# Nanobody design against an anti-sigma factor antagonist

The target, an anti-sigma factor antagonist from Pseudomonadota: MSIIATTKNGVFIAMPDGRLDTNTSPEAEQLIMAAIENGENKIVIDFSKTDYISSSGLRVILKTAKVLKPKNGKAALCNTNKQIHEVLEISGFLGVLKSFDSLDEAMTFVNS

The starting nanobody, numbered sequentially along its chain: EVQLVESGGGLVQAGGSLRLSCVASGIDSNLELFAWYRQPPGNERDWVATILDDDTMYADSVKGRFTVSRDNAKNTLYLQMNSLEPEDTATYYCWDVFRRIWGQGTLVTVSS

This is the structural model for those sequences.
Amino acid sequence: MSIIATTKNGVFIAMPDGRLDTNTSPEAEQLIMAAIENGENKIVIDFSKTDYISSSGLRVILKTAKVLKPKNGKAALCNTNKQIHEVLEISGFLGVLKSFDSLDEAMTFVNS
Amino acid sequence: EVQLVESGGGLVQAGGSLRLSCVASGIDSNLELFAWYRQPPGNERDWVATILDDDTMYADSVKGRFTVSRDNAKNTLYLQMNSLEPEDTATYYCWDVFRRIWGQGTLVTVSS
């Protein structure tokens, strides 16, 4: 299993384990999109167990944000390591998505 | 050997338009994640826009005025800049995010 998901305080939390890359991104995308189709509109992607992200992983994040926008949903990221944070910053993702140092901060944001 | 070459810069009056090109050479079919940055005179490089496959993101300062696109047959990325303002004056750089390759830049000067 390459991703763990749970719902807590009205927030759907997806936590990729290990790598969010070409091999694991299809499962992550399917899980998050199914949650949104089932009515979840507050999504946190928690990177606390994630070591690496590829372009395929970034695509999942972007799709999540874009699908939520017309539904007035919110997405946030949290607990990125230094390498993942740098990729998000350099690629411009931090200009369009919020990233937090903790899950609690991210959950507060999407519930606000 | 991957190389990025920007072109299309020049002098334009406020309210005008320019289209920048970034030609990538030495790349096979993996033009997945590219960004446009700009460096105003005497300042740091600022993120402008990102293209991930067919999905795009824009900095707030350019949203609605700038459009990124790609032509895979020509290995070329474009930045269409409309409604230009003097504060858009900068050297514009094309950036391959994962390969960490910058182009040499093309200067855009917007006069009032």
């Amino acid at each position: 299993m390459s991703i763990i998901a749970t719902t807590k305080n009205g927030v759907f939390i997806a936590m990729p384990d290990g790598r969010l890359d070409t091999n694991t991104s299809p499962e992550a995308e399917q899980l998050i999109m199914a949650a949104i189709e089932n009515g979840e509109n507050k999504i946190v992607i928690d990177f606390s167990k994630t070591d690496y992200i590829s372009s395929s992983g970034l695509r999942v994040i972007l799709k999540t944000a874009k699908v939520l926008k017309p539904k007035n949903g919110k997405a946030a990221l949290c607990n990125t390591n230094k390498q993942i944070h740098e990729v998000l910053e350099i690629s411009g993702f931090l200009g369009v998505l919020k990233s937090f140092d903790s899950l609690d901060e991210a959950m507060t944001f999407v519930n606000s | 050997e991957v190389q990025l070459v920007e072109s299309g810069g020049g002098l334009v009056q406020a309210g005008g338009s320019l289209r920048l090109s970034c030609v990538a050479s030495g790349i096979d079919s993996n033009l997945e994640l590219f960004a446009w940055y700009r460096q105003p005179p005497g300042n740091e490089r600022d993120w402008v826009a990102t293209i991930l496959d067919d999905d795009t993101m824009y900095a707030d300062s350019v949203k609605g005025r700038f459009t990124v696109s790609r032509d895979n047959a020509k290995n070329t990325l474009y930045l269409q800049m409309n409604s230009l303002e003097p504060e858009d004056t900068a050297t514009y750089y094309c950036w391959d995010v994962f390969r960490r390759i910058w182009g040499q830049g093309t200067l855009v000067t917007v006069s009032s």

Every structure and every verdict on binding here comes from computation, not measurement.

## Variant 1

Q: In the binder's CDR2, D53 lies against target R59 and forms a salt bridge with it. What does D53->Y do?

A: The modelled interaction gets stronger, and this variant becomes the running best. Y53 rests against target S55 and R59, while binder W95 gains a hydrogen bond to the backbone of target I90. The salt bridge appears dispensable, and removing the aspartate may matter more than adding the ring.

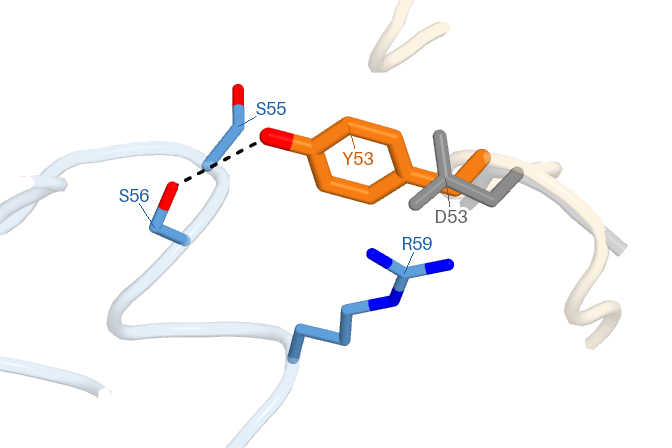
D53->Y near target S55, S56 and R59, with the old side chain gray, the new one orange and target residues blue. In every panel, a dashed line is a polar contact in that particular model; the text follows the consensus of the predictions, so the two can differ.

## Variant 2

Q: Binder T50, also in CDR2, sits against target S91 and hydrogen-bonds to its backbone. How does T50->A fare?

A: It underperforms the running best in silico. Alanine only grazes S91, and binder M57 loses contact with target L62. The missing hydroxyl and looser fit probably account for the decline.

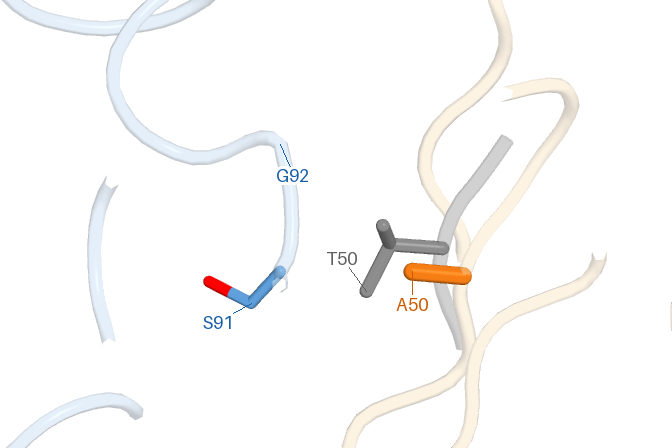
T50->A beside target S91 and G92.

## Variant 3

Q: In CDR1, binder L33 leans on target S91. What follows from L33->S?

A: The variant is predicted to bind worse. Serine hydrogen-bonds to target S55 but leaves S91, and binder W95 and V97 lose interactions with target I90. The new polar contact seems a poor substitute for leucine's nonpolar bulk.

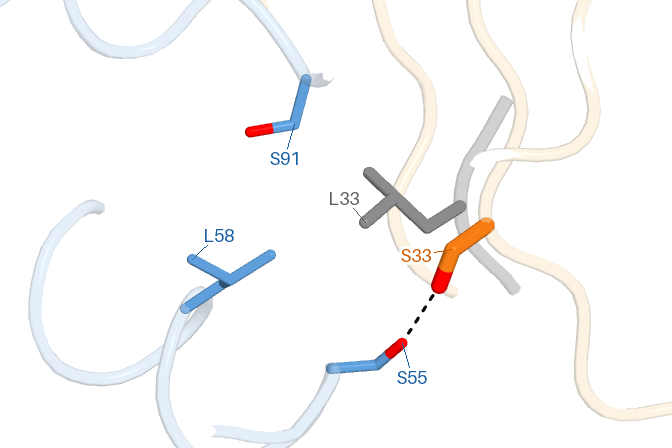
L33->S with target S55, L58 and S91.

## Variant 4

Q: What if binder L33, in contact with target S91, grows larger through L33->F?

A: The change is computed to be unfavorable. The ring reaches target S55 and L58 as well as S91, so lost contacts do not explain the result. Leucine's shape may simply fit better.

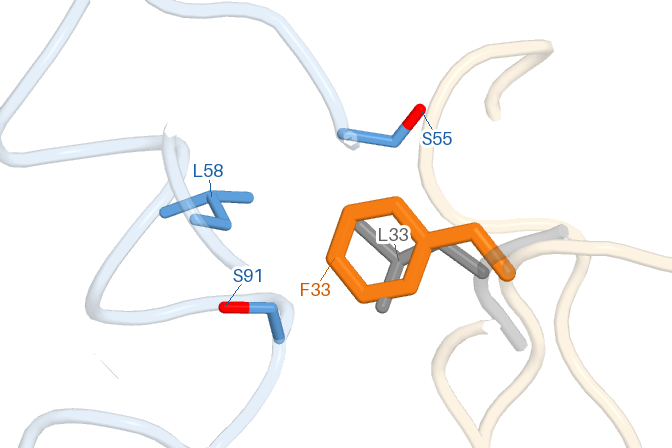
L33->F among target S55, L58 and S91.

## Variant 5

Q: Binder V97, in CDR3, nestles against target I90 and S91. What is the effect of V97->N?

A: The modelled interaction weakens. Asparagine hydrogen-bonds to S91 but gives up I90, and neighboring binder F98 loses target S54 and S55. A compact hydrophobic group likely suits the greasy I90 side chain better than an amide does.

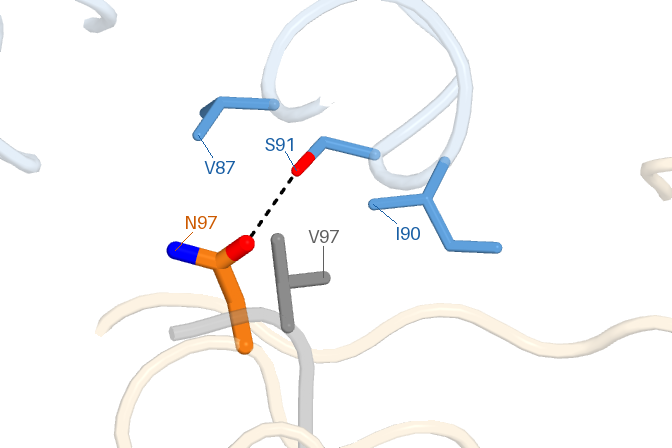
V97->N near target V87, I90 and S91.

## Variant 6

Q: Binder L33 touches target S91. How does L33->N, a polar change of similar size, compare?

A: It is predicted to bind worse than the running best. Like serine, asparagine trades S91 for a hydrogen bond to target S55, and binder W95 loses its bond to target I90. Size alone is apparently not enough at this position.

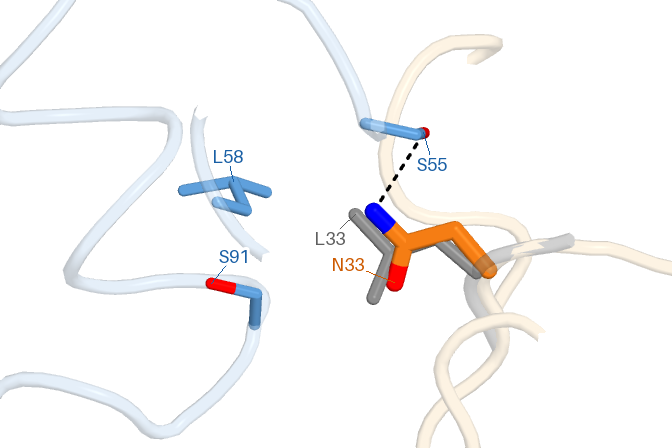
L33->N alongside target S55, L58 and S91.

## Variant 7

Q: In CDR2, binder D55 touches target L62 and makes a salt bridge with target K66. What comes of D55->T?

A: The modelled interaction gets much weaker. Threonine contacts both L62 and K66, but a neutral side chain cannot form the salt bridge. This suggests that negative charge is useful near that lysine.

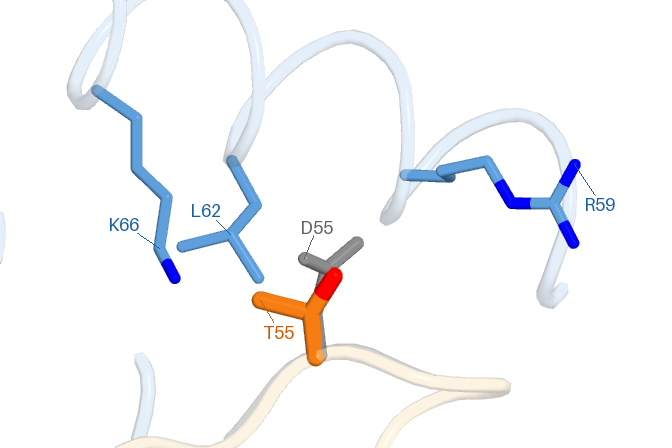
D55->T facing target R59, L62 and K66.

## Variant 8

Q: Binder V97 meets target I90 and S91. How does V97->L, which stays hydrophobic, turn out?

A: This variant underperforms in silico. Leucine keeps both contacts, but binder W47 loses target V96 and binder T56 loses its backbone hydrogen bond to target K66. The longer side chain may nudge the whole nanobody out of position.

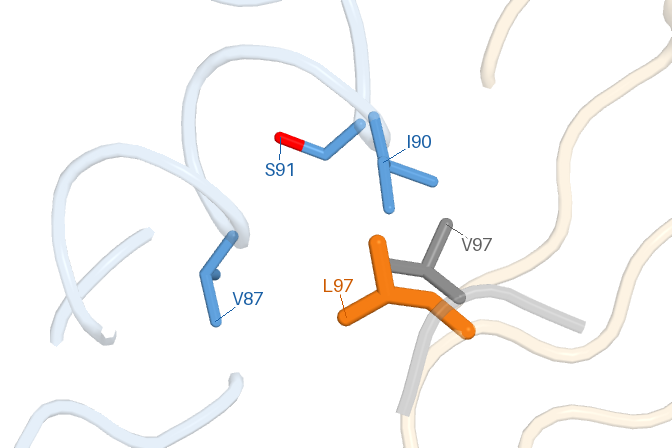
V97->L next to target V87, I90 and S91.

## Variant 9

Q: Binder L52, in CDR2, is surrounded by target S55, L58, R59 and F93. What happens with L52->F?

A: The change is computed to be strongly unfavorable. The ring keeps S55, L58 and R59 but misses F93, and the hydrogen bonds from binder T56 and W95 disappear. A rigid aromatic group probably cannot settle where leucine does.

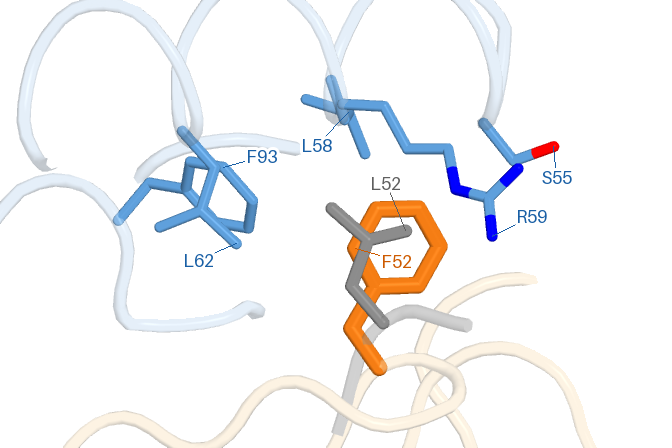
L52->F with target S55, L58, R59, L62 and F93.

## Variant 10

Q: Binder T50 contacts target S91 and bonds to its backbone. What does the prediction say about T50->H?

A: The variant is predicted to bind far worse. No reliable binding arrangement emerges, so its contacts cannot be read. An imidazole ring may be too large for a position so close to the target backbone.

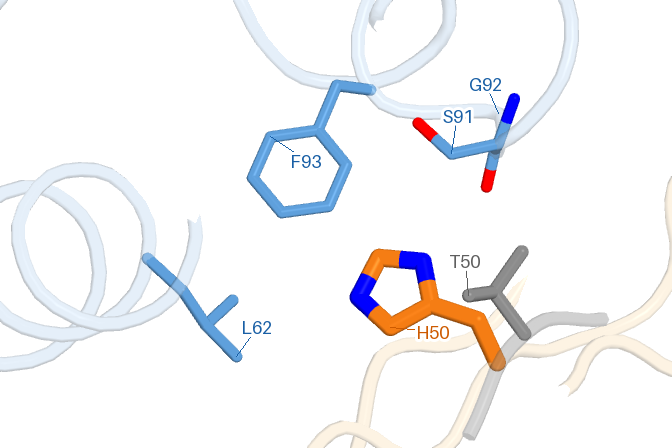
T50->H near target L62, S91, G92 and F93.

## Variant 11

Q: Where binder L33 rests on target S91, what would L33->Y do?

A: It underperforms by a wide margin in silico, and the complex cannot be modelled with confidence. Tyrosine plausibly combines the drawbacks seen here already, an aromatic shape and a polar group.

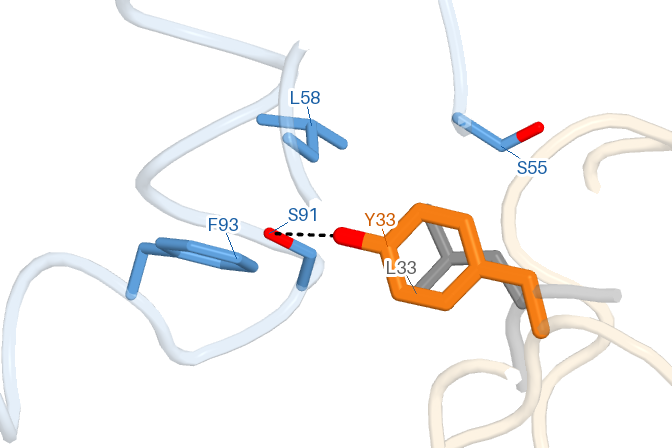
L33->Y with target S55, L58, S91 and F93.

## Variant 12

Q: Binder M57, in CDR2, lies across target L62, F93 and V96. How does M57->S compare with the running best?

A: The modelled interaction becomes far weaker. Serine only brushes L62 and F93, and both it and binder W47 are out of contact with V96. This hydrophobic patch likely needs a long nonpolar side chain to cover it.

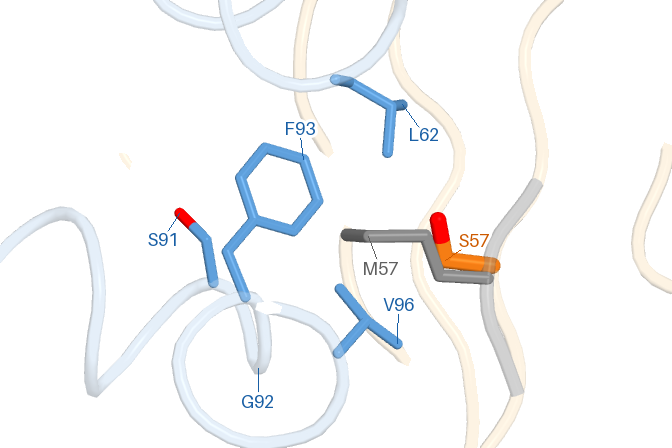
M57->S opposite target L62, S91, G92, F93 and V96.

## Variant 13

Q: Binder T50 offers target S91 both close contact and a backbone hydrogen bond. What is the result of T50->L?

A: The change is computed to be highly unfavorable. Leucine touches target S91 and F93, but the hydrogen bond is gone and binder L33 loses S91. Together with alanine and histidine, this points to a need for both threonine's modest size and its hydroxyl.

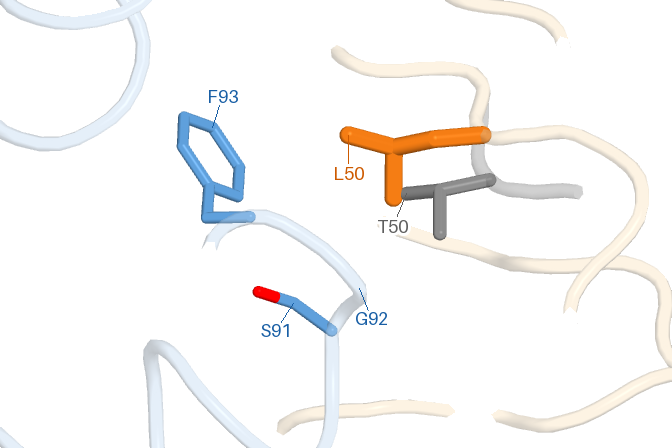
T50->L beside target S91, G92 and F93.

## Variant 14

Q: Binder L52 touches target S55, L58, R59 and F93. Where does L52->P lead?

A: The variant is predicted to bind much worse, and its placement on the target is uncertain. Proline lacks leucine's reach and restricts the backbone, and either could disrupt the fit of CDR2.

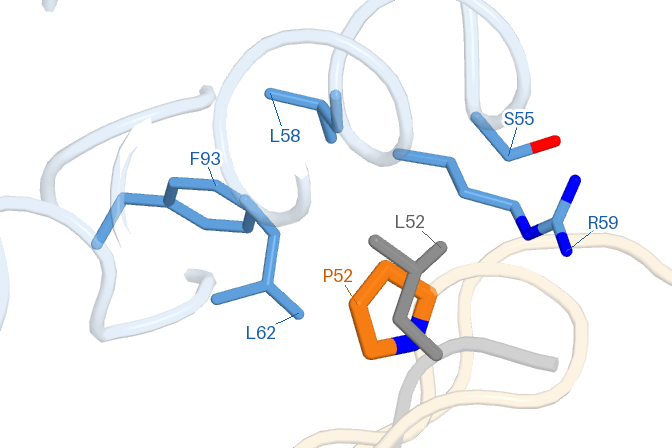
L52->P near target S55, L58, R59, L62 and F93.

## Variant 15

Q: In the running best, binder E32 of CDR1 only skims target S55. What about E32->G?

A: It underperforms in silico. Glycine makes no consistent contact with the target. So small a loss hardly explains the outcome, though added flexibility in CDR1 might contribute.

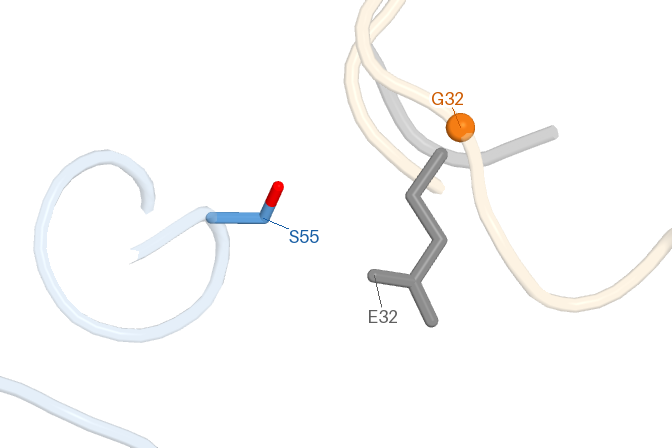
E32->G near target S55.

## Variant 16

Q: Binder Y53 lies against target S55 and R59. What does Y53->G do to the interface?

A: The change is computed to be favorable, and G53 is carried forward in the new running best. Glycine scarcely reaches R59, and binder W95 loses its hydrogen bond to target I90, so the contacts do not explain the gain. With glycine ahead of tyrosine and tyrosine ahead of aspartate, the loop may benefit from shedding the charge and then from greater backbone freedom.

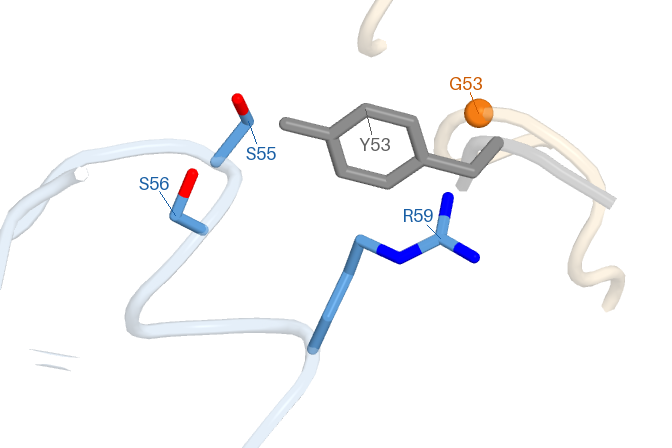
Y53->G by target S55, S56 and R59.

## Variant 17

Q: Binder L33 still contacts target S91. With G53 in place, how does L33->F perform?

A: The modelled interaction gets much weaker. The ring touches target L58 and S91, but binder F98 loses target S54 and L58, and binder Y37 loses its packing against target I90. Phenylalanine falls short in both backgrounds, and here it seems to displace F98.

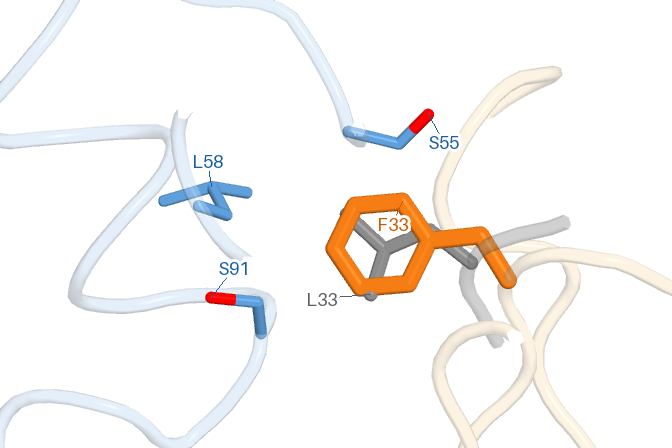
L33->F in the G53 background, with target S55, L58 and S91.

## Variant 18

Q: Binder L52 sits among target S55, L58, R59 and F93. How does L52->Q fare?

A: It is predicted to bind far worse, with no dependable model of the complex. An amide is probably a poor partner for L58 and F93. Alongside phenylalanine and proline, this suggests that the site selects for both leucine's shape and its hydrophobicity.

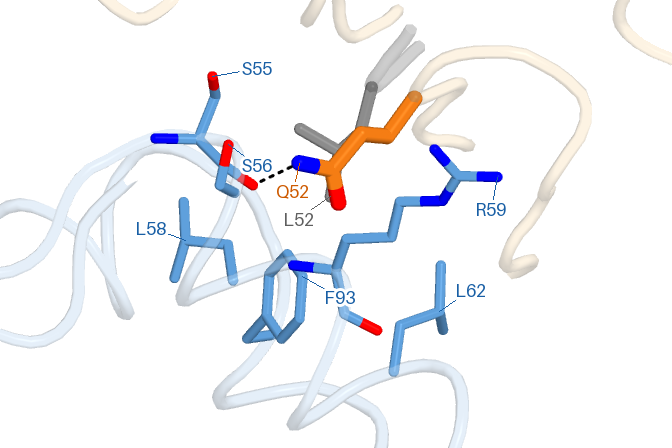
L52->Q among target S55, S56, L58, R59, L62 and F93.

## Variant 19

Q: In CDR3, binder F98 covers target S54, S55, L58 and V87. What follows from F98->W?

A: The variant outperforms the running best in silico and replaces it. Tryptophan keeps S54, L58 and V87 and hydrogen-bonds to S55, while binder W47 gains contact with target G95. The indole likely helps by adding a polar bond while preserving the aromatic packing.

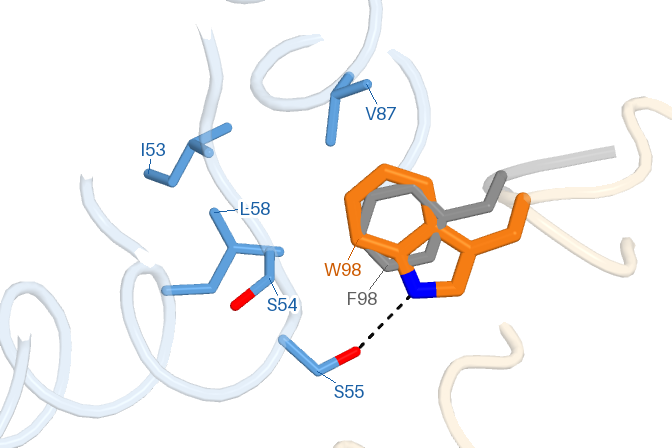
F98->W with target I53, S54, S55, L58 and V87.

## What this target wants from a binder

The best design overall carries D53->G, reached by way of tyrosine, and F98->W. It is predicted to bind far better than the starting nanobody, through a confidently modelled interface.

Its sequence is: EVQLVESGGGLVQAGGSLRLSCVASGIDSNLELFAWYRQPPGNERDWVATILGDDTMYADSVKGRFTVSRDNAKNTLYLQMNSLEPEDTATYYCWDVWRRIWGQGTLVTVSS

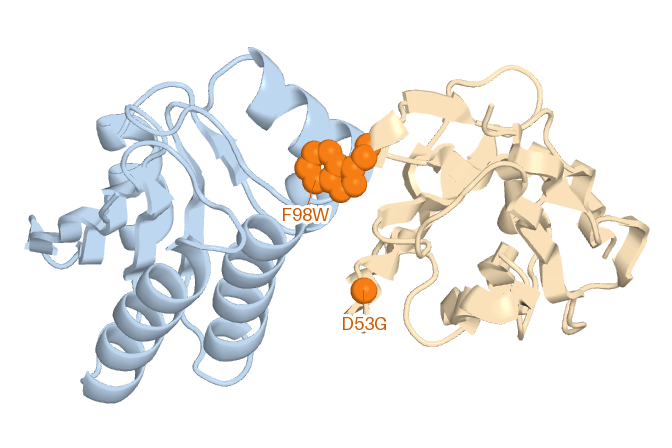
The final complex, with the target pale blue, the binder pale orange and side chains that differ from the start as orange spheres.

The predictions favor well-fitted nonpolar side chains over the target's largely helical face. On the binder, that means L52 against target L58 and F93, M57 across target L62, F93 and V96, V97 against target I90 and S91, and L33 at target S91. Binder position 98 is where a larger ring helps, with tryptophan covering target L58 and V87 and bonding to target S55.

Among polar residues, the predictions favor the small hydroxyl-bearing binder T50 at the backbone of target S91, and keeping binder E32 near target S55. They also prefer binder D55 to threonine, although its salt bridge to target K66 is absent from the final model. At binder position 53, glycine does best of the residues tried.

Several untested binder residues complete the modelled interface. Framework Y37 bonds to the backbone of target E89 and I90, framework W47 covers target G92, G95 and V96, W95 rests on target I90, and R100 forms a salt bridge with target E86.

The predictions argue against extra bulk at binder positions 33, 50, 52 and 97, against polar replacements at 33, 52, 57 and 97, and against proline at 52. On this target, a new hydrogen bond is expected to help when the surrounding packing survives, and to be a poor trade when that packing is lost.